A histidine on a strand, just after a pair of glycines, marks the binding site on the F1845 fimbrial protein of Escherichia coli. Around it lies a sheet surface of mostly small and nonpolar residues, which a 90-residue minibinder meets with its helices and a strand.

Target sequence: TFQASGTTGITTLTVTEECRVQVGNVTATLARSKLKDDTAIGVIGVTALGCNGLQAALQADPDNYDATNLYMTSRNHDKLNVKLKATDGSSWTYGNGVFYKTEGGNWGGHVGISVDGNQTDKPTGEYTLNLTGGYWTN

Starting binder: DKEKYEAMYKYKDKATKDLIKFLKSKGLKLEVKGDIVTFYLSDDLTVSMTKDDLFLLYVAIASAYNGYDLPKNAEKTAQRVLDLFVDMAQ

Structure prediction before any mutation:
Amino acid sequence: TFQASGTTGITTLTVTEECRVQVGNVTATLARSKLKDDTAIGVIGVTALGCNGLQAALQADPDNYDATNLYMTSRNHDKLNVKLKATDGSSWTYGNGVFYKTEGGNWGGHVGISVDGNQTDKPTGEYTLNLTGGYWTN
Amino acid sequence: DKEKYEAMYKYKDKATKDLIKFLKSKGLKLEVKGDIVTFYLSDDLTVSMTKDDLFLLYVAIASAYNGYDLPKNAEKTAQRVLDLFVDMAQ
């Protein structure tokens, strides 16, 4: 018969979803006089692969948002307020630096970036917004 | 749908080339330098992306409207890409 005389070993396997969200890059040049509300700055493709009902999400870098605003940032710390919107008819929600699909799925889509409010007084220069793909959980 | 998505990437170079050709044929002002495609959307707006990022946009649109059947719907999808860029130029 089995006689227990040793320790117990533990094997742990973490099983995760194979969810990859790819986020396109875009570069644009726009005259300062055109930095008006809703003026388009760019569009990026977003694909969610293997997400199996999870909600695709884009997380802005901490340097690109605060409690109220999402913005592009220059090397001199100037802020250009922007907004994101799905331009493919899908429903997305923005909050606290995260732009996420309201419903899950393995769908791709495209996200437009536009100026949020009139900002023709901003300094010229290069502004950046870093978005990282992921998924949202409630 | 993952298998369809990955199969579309096998045709990436041809699909991207065909997309660029389509966009040019419809009068969209663009320039290709190496891996970078530059779109001159208006006198005031210029937008650039890599061929890979353009393909990503193209596939994303196909998945949203055509269910990943790009060979069958390639021109329809390309038209939607064109319409998107034209709308940005407004």

Structures and outcomes here are computed, not measured, with each substitution judged by how a structure prediction model rates the interface.

## Round 1: Ala60Gln

Ala60, in the binder's second helix, rests against target Gly45 and Gly109. With Ala60Gln, predicted affinity falls far below that of the starting design. No reliable bound arrangement emerges. Glycines let a helix approach closely, probably leaving too little room for glutamine.

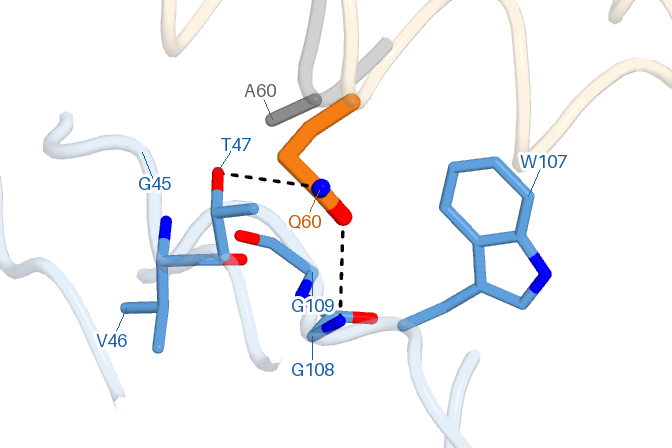
Ala60Gln near target Gly45, Gly108 and Gly109, with the old side chain gray, the new one orange and target residues blue. The close-ups each come from a single predicted structure, whose polar contacts are dashed; only those that persist from model to model count as bonds in the text.

## Round 2: Tyr5Ser, Thr46His and Ala60His

Ala60 changes along with binder Tyr5, which hydrogen-bonds to target Gln22 and Thr47 and touches Leu49, and binder Thr46, whose backbone pairs with target Thr29. The variant is predicted to bind far more weakly, and its placement is uncertain. Histidine may crowd the glycines, but the three effects cannot be separated.

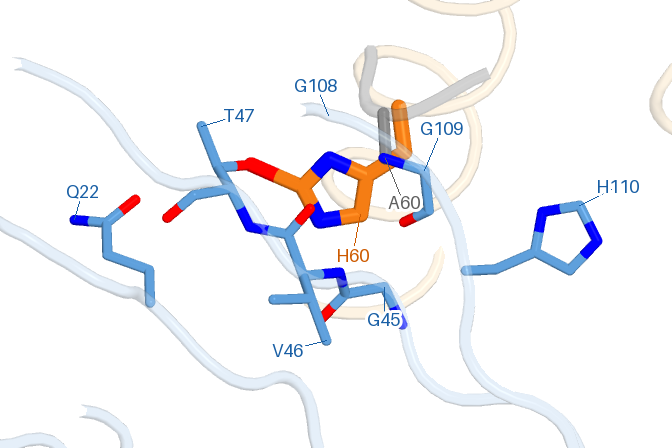
Ala60His near target Gly45, Gly109 and His110.

## Round 3: Ser48Phe, Leu57Ser and Met88Val

In the binder, Ser48 pairs with the backbone of target Thr27, Leu57 covers target Val43, Gly45 and His110, and Met88 lies against target Ala40, Gly42 and Val43. Replacing all three greatly reduces predicted binding and leaves no well-defined complex. Shortening both nonpolar side chains around Val43 could contribute, as could the added phenylalanine.

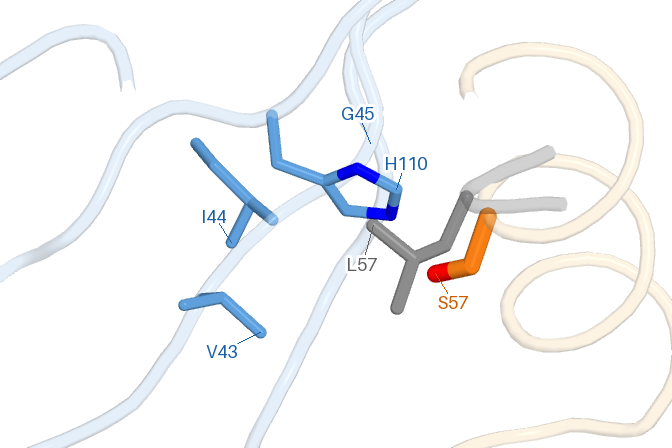
Leu57Ser beside target Val43, Gly45 and His110.

## Round 4: Ser48Ile

Ser48Ile alone alters the residue in the binder's third strand that pairs with target Thr27. Predicted affinity drops steeply, so the starting design remains the current lead. The model finds no dependable way to seat this variant. A backbone bond does not explain a side-chain preference, though the position may lack space for a larger group.

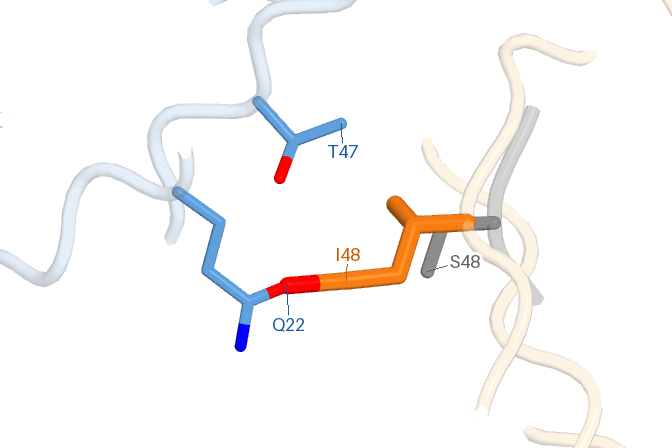
Ser48Ile, with the old binder superimposed on the new pose and target Gln22 and Thr47 shown.

## Round 5: Ser63Leu

Ser63, in the binder's second helix, hydrogen-bonds to the backbone of target Gly108. The Ser63Leu variant is predicted to bind more tightly and becomes the current lead. Leucine trades that bond for packing against target Thr47 and Gly108, while binder Lys2 loses contact with target Leu49. A nonpolar residue that favors a helix more than serine does may suit this spot.

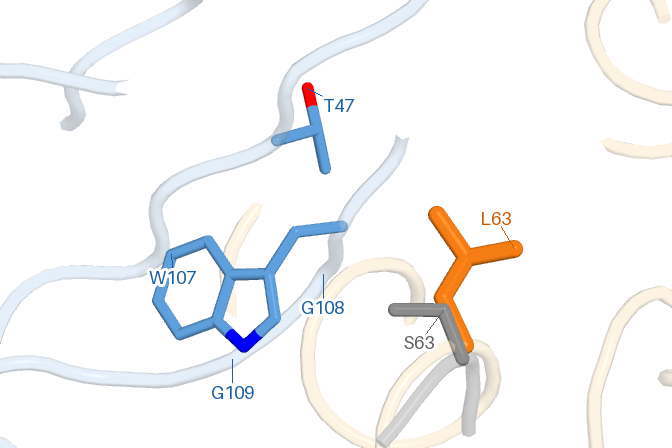
Ser63Leu beside target Thr47, Trp107 and Gly108.

## Round 6: Thr46His

Thr46His now appears alone, at the binder strand position paired with target Thr29. Predicted binding is sharply reduced relative to the current lead. That pairing survives, and binder Ala60 and Phe85 gain contacts. However, binder Asp44 loses its backbone bond to target Ala31, Tyr9 its hydrogen bond to target Gln22, and Tyr65 its packing against target Asp88. Threonine's branched side chain favors strands and may help hold this one in position.

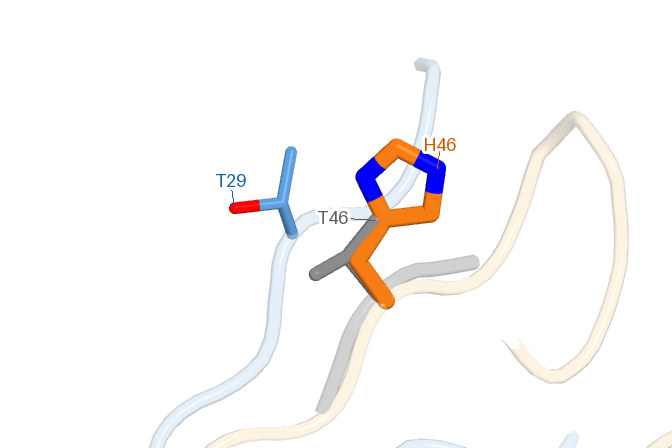
Thr46His opposite target Thr29.

## Round 7: Ala60Gln

In the current lead, Ala60 touches target Gly45 and Gly109 and shares a backbone hydrogen bond with the latter. Ala60Gln in this background is predicted to bind much more weakly. As before, no convincing complex forms, suggesting that leucine at binder position 63 does nothing to relieve the crowding.

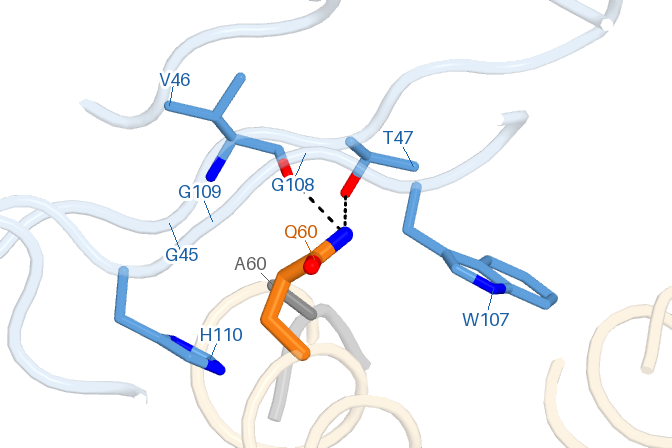
Ala60Gln near target Gly45, Gly109 and His110.

## Round 8: Leu45Phe, Leu63Ile and Leu84Ile

Three binder leucines change: Leu45 in the third strand touches target Leu30, Leu63 touches target Thr47 and Gly108, and Leu84 in the third helix touches target Val43 and His110. Predicted affinity rises, and all three substitutions are carried forward.

Both isoleucines keep the leucines' partners, while Phe45 reaches target Ile41 as well as Leu30. Nearby, target Lys34 exchanges a salt bridge with binder Asp44 for a hydrogen bond with binder Ser42. The aromatic ring may fill a nonpolar space more fully, although no substitution can be credited individually.

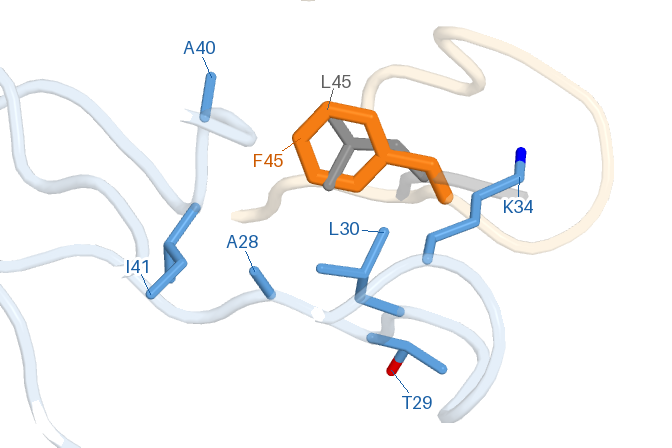
Leu45Phe among target Leu30, Lys34, Ala40 and Ile41.

## Round 9: Asp44Thr, Ala60Leu and Tyr65His

Binder Asp44, in a loop, bonds through its backbone to target Ala31. Binder Ala60 now meets target Gly45, Gly108 and Gly109, and Tyr65 leans on target Asp88. With all three replaced, predicted binding is far weaker and the binder has no settled position. Leucine's bulk against the glycines is a plausible cause, but the other substitutions may share the blame.

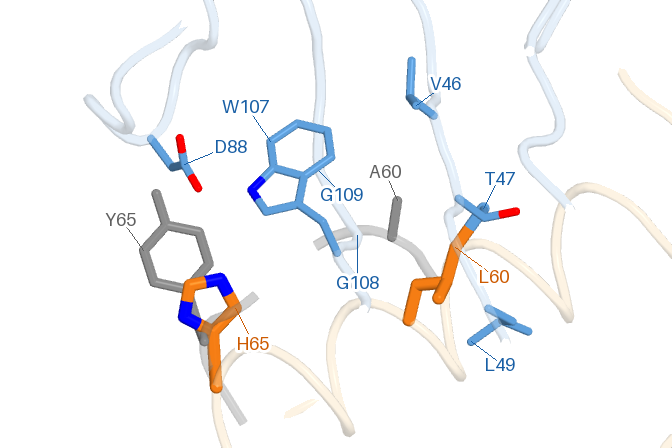
Ala60Leu and Tyr65His with target Asp88, Gly108 and Gly109.

## Round 10: Ile63Ala

Ile63Ala trims the binder side chain lying against target Thr47 and Gly108. Predicted binding is essentially unchanged, and the current lead keeps isoleucine. Alanine only grazes Gly108, while binder Asp1 gains contacts with target Leu49 and Asn106, and binder Tyr5 packs against target Gln22. These may compensate, or leucine's earlier advantage over serine may owe more to helix preference than to size.

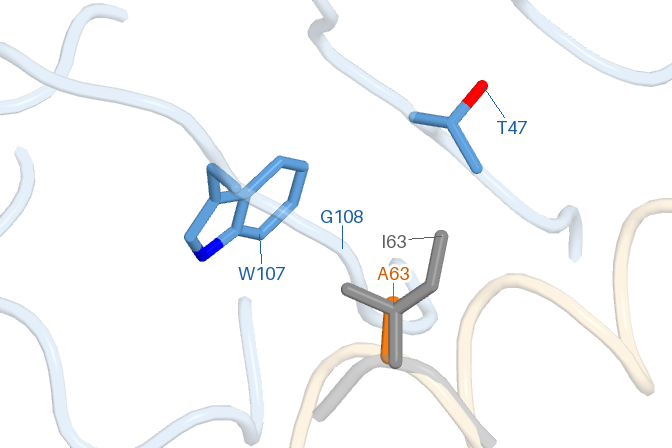
Ile63Ala beside target Thr47, Trp107 and Gly108.

## Round 11: Tyr65Lys

Tyr65Lys puts a positive charge in the binder's second helix, where an aromatic ring rests on target Asp88. Predicted affinity falls, so tyrosine stays. Lysine touches Asp88 and hydrogen-bonds to its backbone, but no salt bridge appears, and binder Ala60 loses its backbone bond to target Gly109. Despite new contacts elsewhere with target Thr87 and Trp107, the flexible chain may seat the helix less well than the ring does.

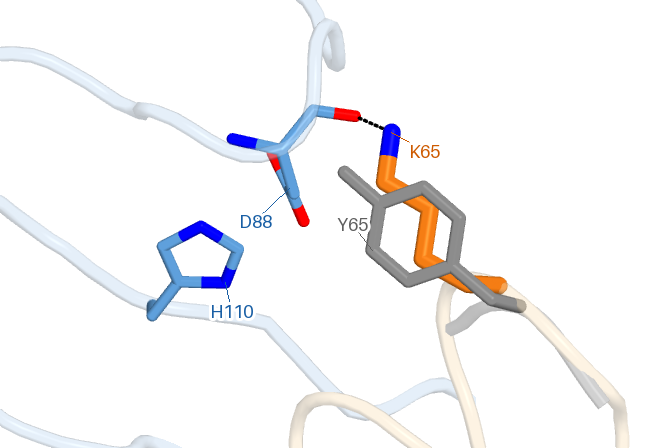
Tyr65Lys near target Asp88 and His110.

## Round 12: Lys2Leu, Thr46Gln and Ile84Asn

In the binder, Lys2 has no consistent target partner, Thr46 pairs with target Thr29, and Ile84 covers target Val43 and His110. The triple variant is predicted to bind more weakly and is set aside. Leu2 just brushes target Leu49, and Gln46 preserves the backbone pairing. Asn84 hydrogen-bonds to target Thr87 and His110 but gives up Val43. Lost nonpolar packing or the loss of the strand-favoring threonine could outweigh those new bonds.

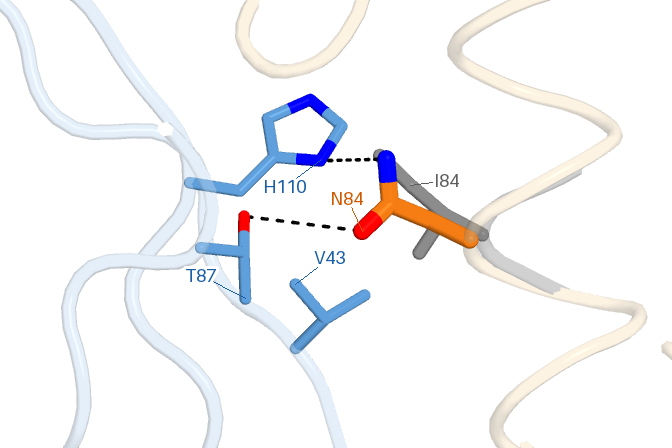
Ile84Asn among target Val43, Thr87 and His110.

## Round 13: Asp44Glu, Ala60His and Ile84Thr

These substitutions affect binder Asp44 beside target Ala31, Ala60 over the target's glycines, and Ile84 against target Val43 and His110. A large fall in predicted affinity follows, with no trustworthy complex to inspect. The result fits every other enlargement of Ala60, though this round does not isolate it.

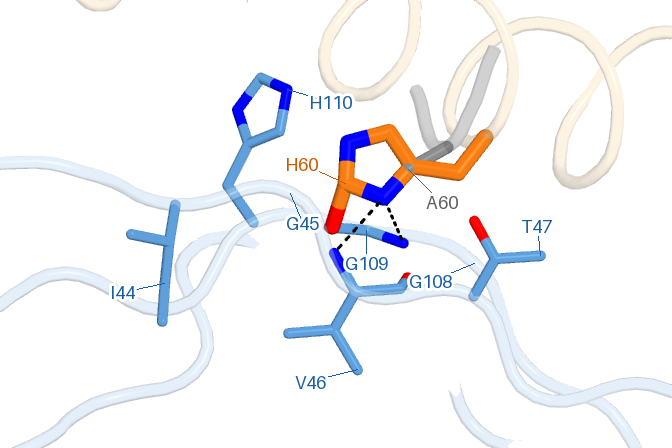
Ala60His near target Gly45, Gly108 and Gly109.

## Round 14: Val47Met

Val47, in the binder's third strand, makes only glancing contact with target Val26, Thr27, Ala28 and Ile41. Val47Met improves predicted binding and is kept. Methionine settles against target Val26, Gly42 and Val43, and binder Phe85 also gains contact with Val43. The longer, flexible side chain probably fills space that valine cannot reach.

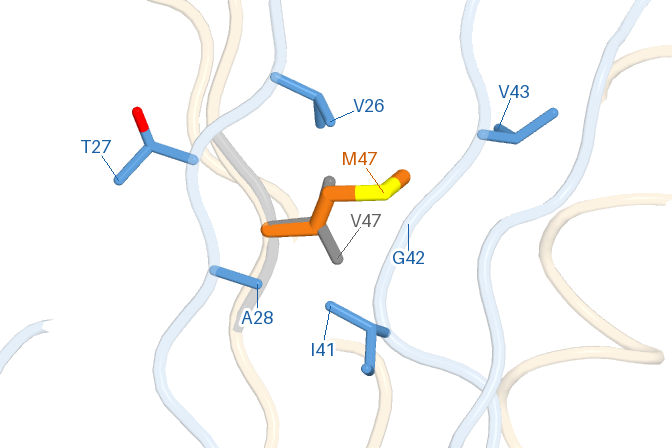
Val47Met among target Val26, Ile41, Gly42 and Val43.

## What the target wants from a binder

The best design overall comes from round 14. It carries Leu45Phe, Val47Met, Ser63Ile and Leu84Ile, and is predicted to bind far more tightly than the starting design.

Final binder: DKEKYEAMYKYKDKATKDLIKFLKSKGLKLEVKGDIVTFYLSDDFTMSMTKDDLFLLYVAIAIAYNGYDLPKNAEKTAQRVLDIFVDMAQ

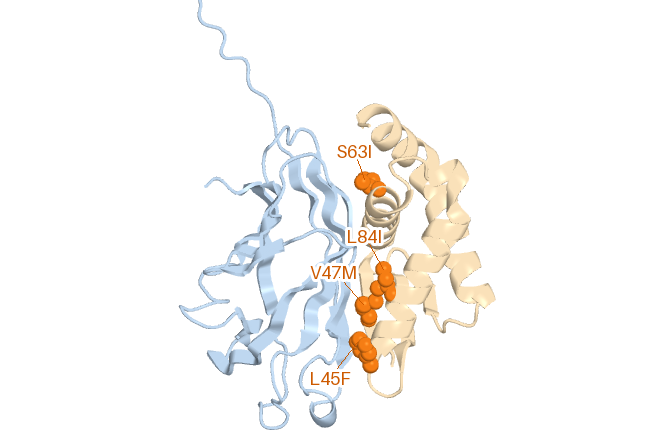
The final complex, with the target pale blue, the binder pale orange and side chains that differ from the start as orange spheres.

The predictions favor a binder whose backbone at positions 44, 46 and 48 pairs with target Ala31, Thr29 and Thr27, with threonine kept at 46 and serine at 48. Between these, they favor larger nonpolar side chains: methionine at 47 and, with less direct support, phenylalanine at 45.

On the helices, the favored design keeps a small alanine at 60 against the target's glycines and surrounds target Val43 with nonpolar Leu57, Ile84, Phe85 and Met88. Tyrosine is preferred to lysine at binder position 65, while 63 accommodates leucine, isoleucine or alanine. Binder Tyr5, Asp53, Leu56, Ile61 and Ala64 also line the interface, but their individual preferences remain untested.

The clearest things to avoid are a larger residue at 60, histidine at 46 and isoleucine at 48. Polar replacements at 57 and 84 also accompany weaker predicted binding, although they appear only alongside other substitutions.